# Mutating an antibody Fv against a bacterial CSD domain-containing protein

The target is a bacterial CSD domain-containing protein: MKGKIKRLIRERGFGFITAEDDKEVFFHRSALAEEDFDALEEGTSVEFNLEEGPKGSRAVSVRVDS

The starting Fv, numbered sequentially along each chain, is: VH: EVQLLESGPGLVKPSQTLSLTCTVSGGSISSDGYDWSWIRQHPGKGLEWIGYIIIDVEDFYNPSLKSRVAMSVDTSKNQFSLTLSSVTAADTAVYYCARVYSRLGYIDIWGQGTLVTVSS VL: DIQMTQSPSSLSASVGDRVTIACRASQSVRKFLNWYQQKPGKAPKLLIYAASNLESGVPSRFSGSGSGTDFTLTISSVRPEDFATYFCQQGFNLPFTFGQGTKVDIK

Predicted complex (target, then binder):
């Protein structure tokens, strides 16, 4: 799936992606494939997979889309 | 000074549910920048992270424990809790609650630990 | 899961010795490597966070170094109160994982 980073909660190590269907998807910094969380910017285009978590779907294997 | 204290039964029978509560004192469980975790220490096997709670956001559980684990928060009592269902002797351990500094993934405060024995 | 391997599993030292403990991660954990001290019957206590930062109240004889996959905890001159078990832990990926521990005994 594709989306854009909407919010980064840097002090907590997580953020949210607006997916191409306009849904907001949570991701944790550990879901980043190769990027440094501290170097990410809001508005960056990303590609990711969905994983089923305890409270619903969340993003995993998040990577910057070039 | 923030302190964490585990409470719950020290003896649980096989196939039953283990339930533990961590009481946070000297600070708020809702403090910004921290997440709340359970860790256990098996006799002779070392330390295993059970999971953690990002309050009002998300929970993460160790895949090795899968659907047997649930965690919850009671902010009015400044407490968070662990349940582990269908226990066996392999779940015998000292259980610690812990405060995690979210950004860097380190545990800055451990509870004192509580031994839970799973035995007939 | 990221596997954490400590070496040695145990060692004996005399008071005043320099002690070094290695921790190796199965893949890069960048700076997200933490060290804990545990004495018998007690909870672990944070010593070093993010590879090299000394936790408040920890004596300056403790130091940490490394990045990526290879990390070291050093006690420059071991004291009687330092005889304990030491654990490394990665906080980079979930699940958090720990090394198996290194027991430091008096010789």
């Amino acid at each position: 799936m594709k989306g854009k980073i909407k919010r980064l909660i840097r002090e907590r190590g997580f953020g949210f992606i607006t997916a191409e269907d306009d849904k907001e998807v949570f991701f944790h910094r550990s879901a980043l494939a190769e990027e440094d969380f501290d170097a990410l910017e809001e508005g960056t285009s990303v590609e990711f997979n969905l994983e089923e978590g305890p409270k619903g779907s969340r993003a995993v294997s998040v990577r910057v889309d070039s | 000074e923030v302190q964490l204290l585990e409470s719950g039964p020290g003896l649980v029978k096989p196939s039953q549910t283990l339930s533990l509560t961590c009481t946070v004192s000297g600070g708020s469980i809702s403090s910004d920048g921290y997440d709340w975790s359970w860790i256990r220490q098996h006799p002779g096997k070392g330390l295993e992270w059970i999971g953690y709670i990002i309050i009002d956001v998300e929970d993460f559980y160790n895949p090795s424990l899968k659907s047997r684990v649930a965690m919850s928060v009671d902010t009015s009592k400044n407490q968070f809790s662990l349940t582990l269902s269908s226990v066996t002797a392999a779940d015998t351990a000292v259980y610690y609650c812990a405060r995690v500094y979210s950004r860097l993934g380190y545990i800055d405060i451990w509870g004192q630990g509580t031994l839970v024995t799973v035995s007939s | 899961d990221i596997q954490m391997t400590q070496s040695p599993s145990s060692l004996s030292a005399s008071v005043g010795d320099r002690v070094t403990i290695a921790c190796r991660a199965s893949q890069s954990v960048r700076k997200f490597l933490n060290w804990y001290q545990q004495k018998p019957g007690k909870a672990p206590k944070l010593l070093i966070y993010a590879a090299s930062n000394l936790e408040s109240g920890v004596p300056s004889r403790f130091s940490g170094s490394g990045s990526g996959t290879d990390f070291t905890l050093t006690i420059s001159s071991v004291r009687p109160e330092d005889f304990a078990t030491y654990f490394c832990q990665q906080g980079f990926n979930l699940p958090f994982t720990f090394g198996q521990g290194t027991k430091v005994d008096i010789k």

All structures and binding effects described here are computed, not measured.

## Mutant 1

With heavy D32S, light E55Q and light G91A, predicted binding is essentially unchanged, so the starting design remains the parent sequence. Heavy S32 removes a negative charge near target E11 but makes no steady contact. Light A91 keeps glycine's backbone hydrogen bond to target R29, and light position 55 has no lasting contact in either form.

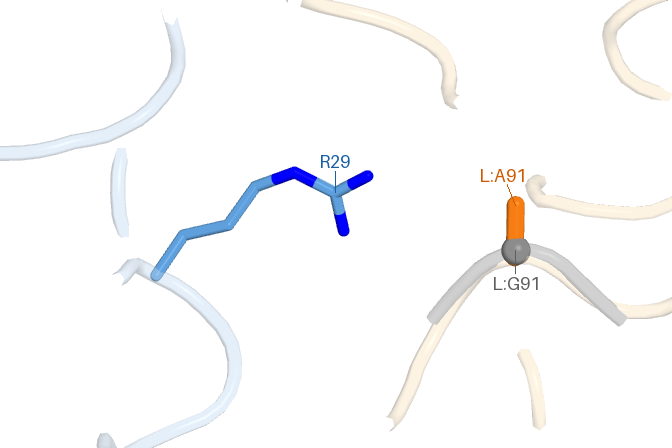
Light G91A beside target R29, with the old side chain gray, the new one orange and target residues blue, as in all close-ups. Only one of the repeated predictions is pictured each time, with dashes for its possible hydrogen bonds; a bond that most other predictions lack is treated as absent in the text.

## Mutant 2

Heavy G33D, Y34R and D59Y leave the modelled interface about as good as before, and are not kept. Heavy positions 33 and 34 only graze the target. In CDR-H2, Y59 trades a salt bridge with target K55 for packing against it, which may compensate.

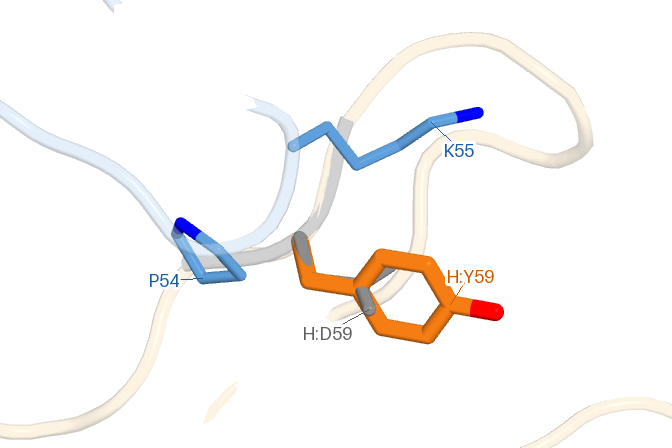
Heavy D59Y with target P54 and K55.

## Mutant 3

When heavy G33Y and S102G are combined with light L33F, the modelled interface improves, and all three enter the parent sequence. In CDR-H1, Y33 packs against target E11, which glycine hardly reached, and heavy D32 no longer sits close to that like charge. Heavy G102 gives up packing on target R12, while light F33 makes no steady contact. The added aromatic surface may help, but no mutation is tested alone.

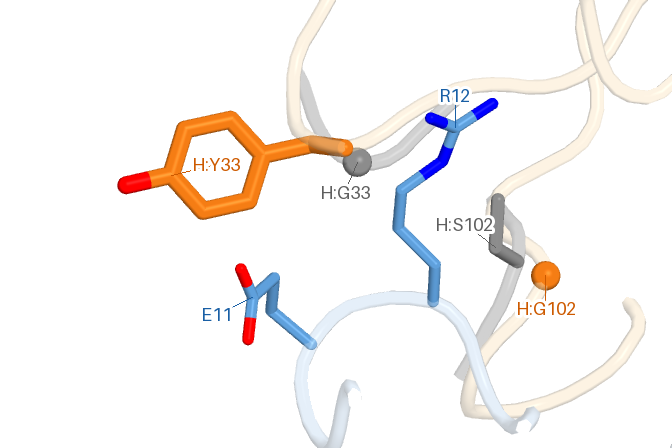
Heavy S102G and G33Y with target E11 and R12.

## Mutant 4

Heavy V57W and R103Q with light L94Q make predicted binding far weaker. No reliable pose emerges, so only the parent's contacts offer clues. There, heavy V57 rests on target F14 and F26, light L94 packs on target H28, and heavy R103 in CDR-H3 forms a salt bridge with target D38. Tryptophan may crowd the first site, and glutamine cannot replace arginine's charge.

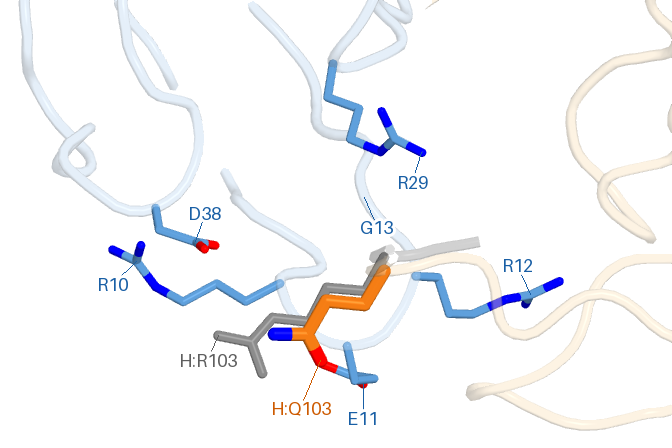
Heavy R103Q, superimposed on the parent's pose, with target R10–G13, R29 and D38.

## Mutant 5

Light G91A and L94F, both in CDR-L3, strengthen predicted binding and are carried forward. A91 retains the backbone hydrogen bond to target R29, and F94 packs on target H28 as leucine did, perhaps suiting the flat histidine ring better. Heavy S31 gains a backbone hydrogen bond to target R12, but hydrogen bonds elsewhere to target H28 and R29 are lost, so the contacts only partly explain the gain.

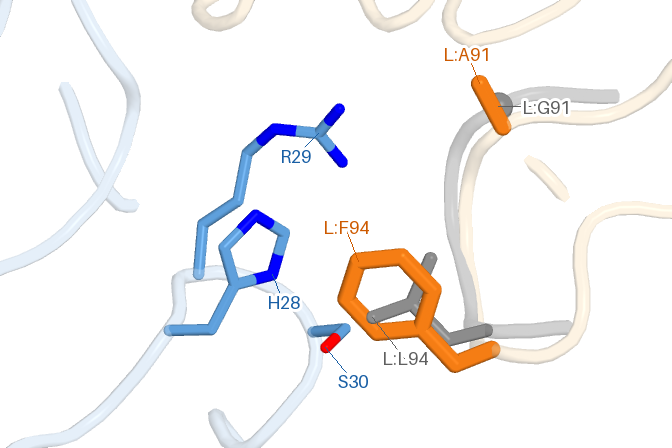
Light L94F and G91A with target H28, R29 and S30.

## Mutant 6

The modelled interface deteriorates with heavy D35Y and light F92D, and the parent sequence stands. Heavy Y35 reaches target H28 and the backbone of target R12, but sacrifices the aspartate's salt bridge with R12. Light position 92 stays marginal. The charge pair may be worth more than the contacts that replace it.

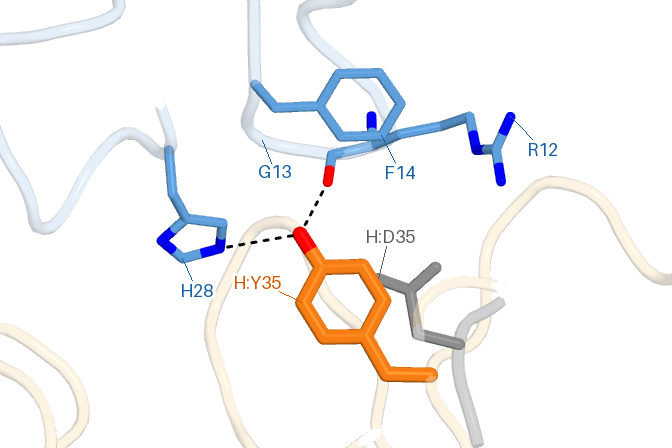
Heavy D35Y with target R12, G13, F14 and H28.

## Mutant 7

Heavy Y33G and V57I with light F96W have little effect on predicted binding and are not adopted. Heavy I57, branched like valine, covers the same target F14 and F26, while light W96 makes no steady contact. Heavy G33 loses the packing on target E11, which cautions against crediting the tyrosine alone for mutant 3.

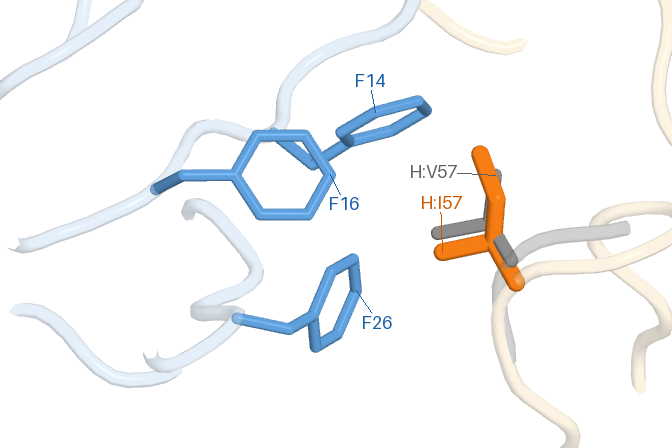
Heavy V57I with target F14, F16 and F26.

## Mutant 8

With heavy E58Q, heavy G105Q and light A91L, the modelled interface deteriorates sharply, and the complex cannot be placed with confidence. Glutamine removes the charge that paired heavy E58 with target R58. The other two mutations put larger side chains near target R29, where room may be limited.

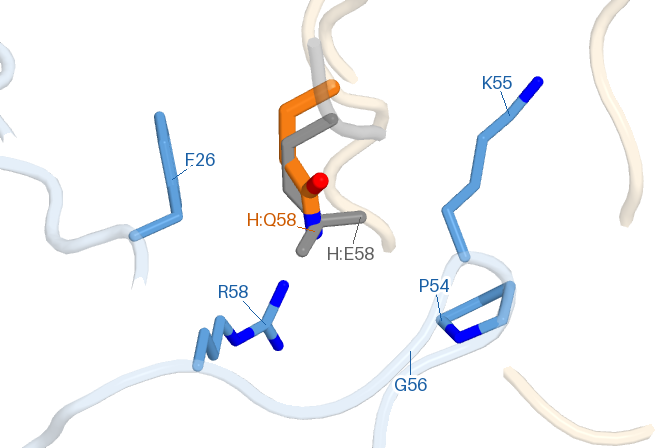
Heavy E58Q with target F26, P54, K55 and R58.

## Mutant 9

Heavy D32R and E58D with light E55H give stronger predicted binding, making this the new parent sequence. Heavy R32 packs against target E11 and forms a salt bridge with it, where aspartate offered the same charge as the target. The shorter heavy D58 loses a hydrogen bond to the target K55 backbone but keeps its salt bridge with target R58. Light H55 has no steady contact. The new charge pair is a plausible cause, though it is not isolated.

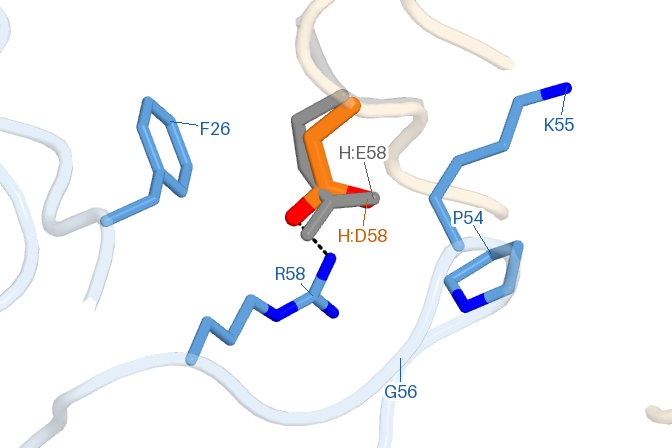
Heavy E58D with target F26, P54, K55 and R58.

## Mutant 10

Predicted binding is much weaker with heavy F60Y and R103L. Heavy Y60 still packs on target F26 and R58 but leaves H28. Heavy L103 keeps the backbone hydrogen bond to target R29, yet loses the packing on target E11 and the salt bridge with target D38. Either set of losses could matter.

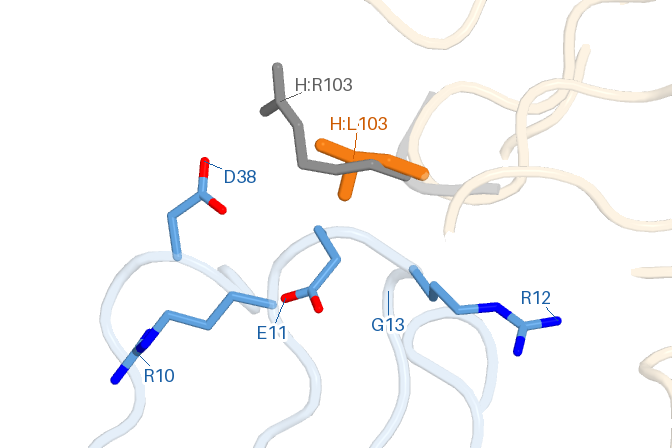
Heavy R103L with target R10–G13 and D38.

## Mutant 11

Heavy D35P and V57A with light F94M greatly weaken predicted binding, leaving no dependable pose. Proline cannot form a salt bridge with target R12, alanine offers less surface to target F14 and F26, and methionine removes the ring beside target H28. Their separate costs are unknown.

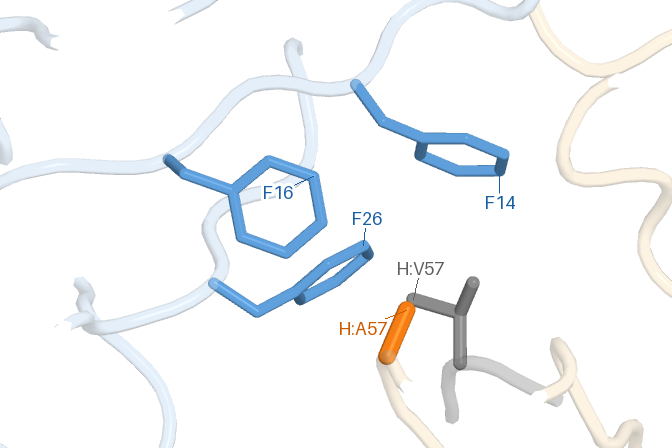
Heavy V57A with target F14, F16 and F26.

## Mutant 12

Under heavy F60L, R103P and L104P, the modelled interface deteriorates severely, and the pose is uncertain. The mutations remove the ring that spans target F26, H28 and R58, along with the charge facing target D38. Consecutive prolines may also distort CDR-H3.

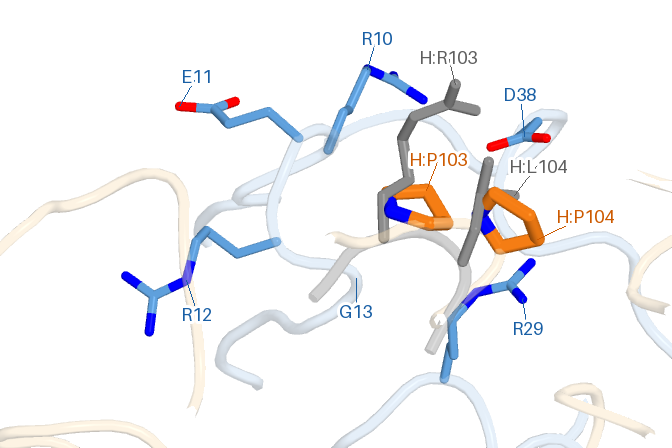
Heavy R103P and L104P with target R10–G13, R29 and D38.

## Mutant 13

Pairing heavy V57L with light F94N makes predicted binding far weaker. Heavy L57 still packs on target F14 and F26, but the small, polar light N94 leaves target H28 and only brushes S30. Heavy I54 shifts from target F26 to H28, and heavy R32 stops packing on target E11, suggesting a wider rearrangement.

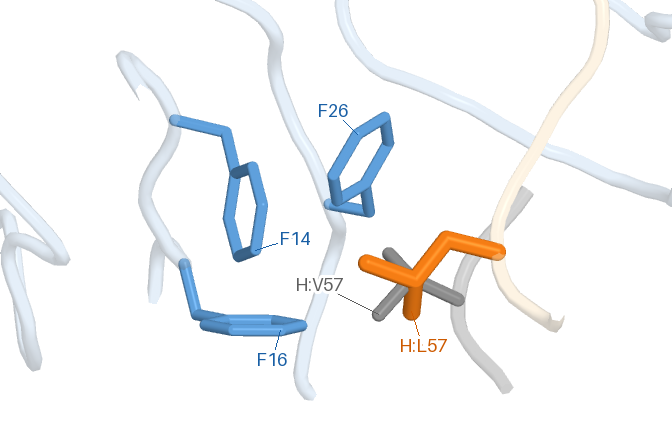
Heavy V57L with target F14, F16 and F26.

## Mutant 14

Heavy R32Q and R103Q with light R30L cause the modelled interface to deteriorate greatly. Both glutamines still touch the target, but the salt bridges to target E11 and D38 are gone. In CDR-L1, L30 packs on target D36 in place of arginine's hydrogen bonds to the backbone of target E34 and E35. Removing three positive charges probably suits these acidic surroundings poorly.

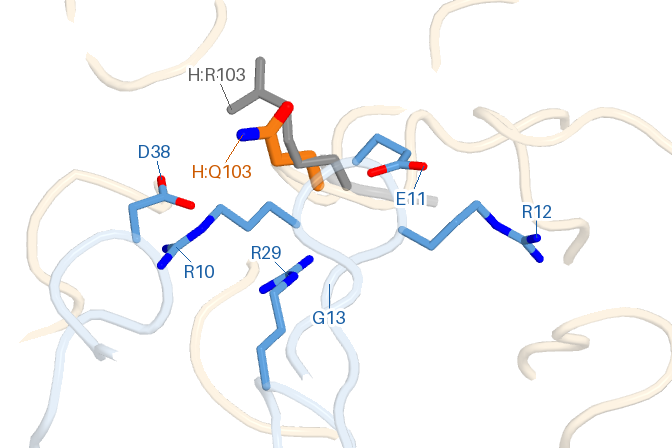
Heavy R103Q with target R10–G13, R29 and D38.

## Mutant 15

With heavy D59S, heavy R103Y and light F92L, predicted binding is again much weaker, and no trustworthy pose is found. Light F92 is peripheral in the parent, whereas the heavy mutations remove the charged partners of target K55 and D38. Mutant 2 tolerates losing the first, which casts some suspicion on the second.

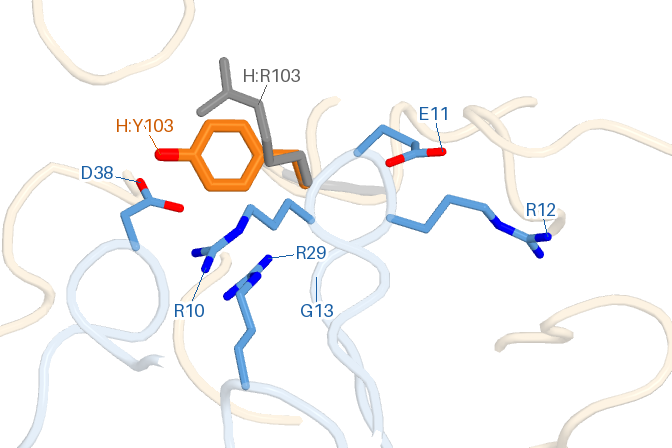
Heavy R103Y, superimposed on the parent's pose, with target R10–G13, R29 and D38.

## Mutant 16

The modelled interface deteriorates steeply on introducing heavy D58M, heavy F60V and light F96L. Heavy M58 keeps packing on target F26 but cannot form a salt bridge with target R58. Heavy V60 loses target F26 and H28 and scarcely reaches R58, while light L96 makes no steady contact. Heavy D59 also loses its packing on target P54, so CDR-H2 appears to loosen.

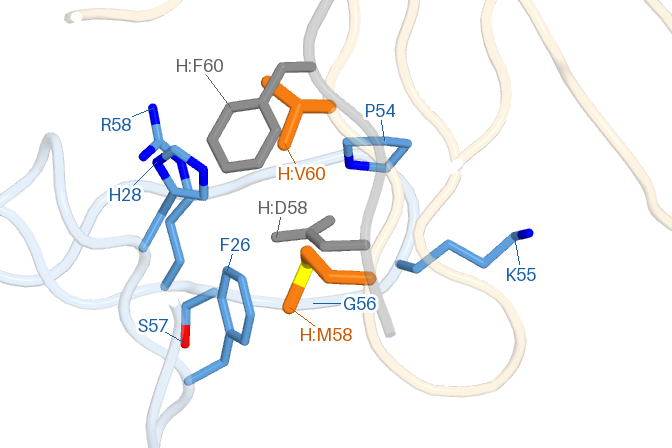
Heavy D58M and F60V with target F26, H28, P54, K55 and R58.

## Mutant 17

Heavy I54E and F60D leave predicted binding far weaker, with no well-defined pose. In the parent, these residues together cover F14, F26 and H28 on the target's strands. Burying carboxylates against that aromatic surface is likely to be costly, even with target R58 nearby.

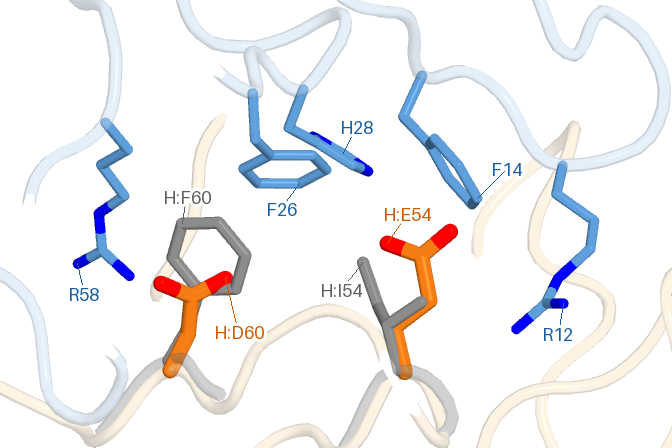
Heavy I54E and F60D, superimposed on the parent's pose, with target R12, F14, F26, H28 and R58.

## Mutant 18

Heavy F60Y with light R30Q and F94L yields much weaker predicted binding. Heavy Y60 and light L94 keep their target partners, but light Q30 loses the hydrogen bonds to the backbone of target E34 and E35. Heavy I54 also slips off target F26. Retaining the same neighbors need not mean an equally good fit.

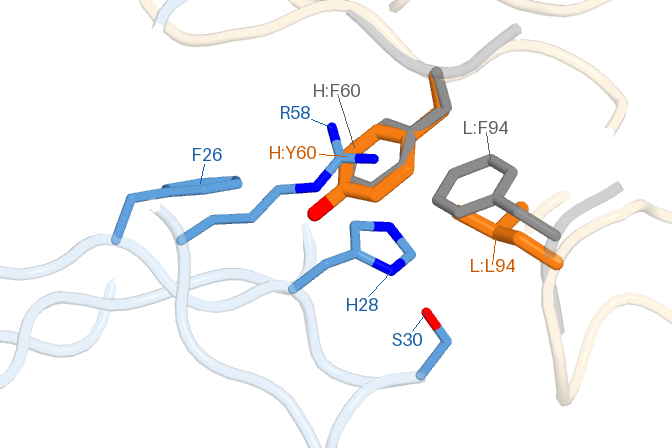
Heavy F60Y and light F94L with target F26, H28, S30 and R58.

## What the predictions favor

Mutant 9 is the best design, with far stronger predicted binding than the start and a confidently modelled interface. It carries heavy D32R, G33Y, E58D and S102G, and light L33F, E55H, G91A and L94F.

Its sequence is: VH: EVQLLESGPGLVKPSQTLSLTCTVSGGSISSRYYDWSWIRQHPGKGLEWIGYIIIDVDDFYNPSLKSRVAMSVDTSKNQFSLTLSSVTAADTAVYYCARVYGRLGYIDIWGQGTLVTVSS VL: DIQMTQSPSSLSASVGDRVTIACRASQSVRKFFNWYQQKPGKAPKLLIYAASNLHSGVPSRFSGSGSGTDFTLTISSVRPEDFATYFCQQAFNFPFTFGQGTKVDIK

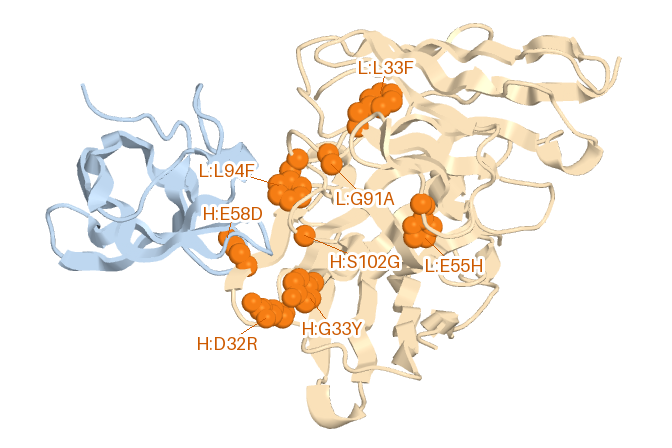
The final complex, with the target pale blue, the binder pale orange and side chains that differ from the start as orange spheres.

The predictions favor hydrophobic cover for target F14, F26 and H28: isoleucine at heavy 54, valine or isoleucine at heavy 57, and phenylalanine at heavy 60 and light 94. Around this core, they favor complementary charges. Heavy R32 and R103 meet target E11 and D38, light R30 faces the acidic E34–D36 loop, and heavy D35 and D58 meet target R12 and R58. Heavy 59 appears to accept aspartate or tyrosine, and a small residue at light 91 keeps the backbone hydrogen bond to target R29.

Changes to avoid include shrinking the hydrophobic core or making it polar, and removing the charges at heavy 35, 58 and 103 or light 30. Every mutant that replaces heavy F60 or R103 has far weaker predicted binding, although the mutations always come in groups, so each position's role remains an inference.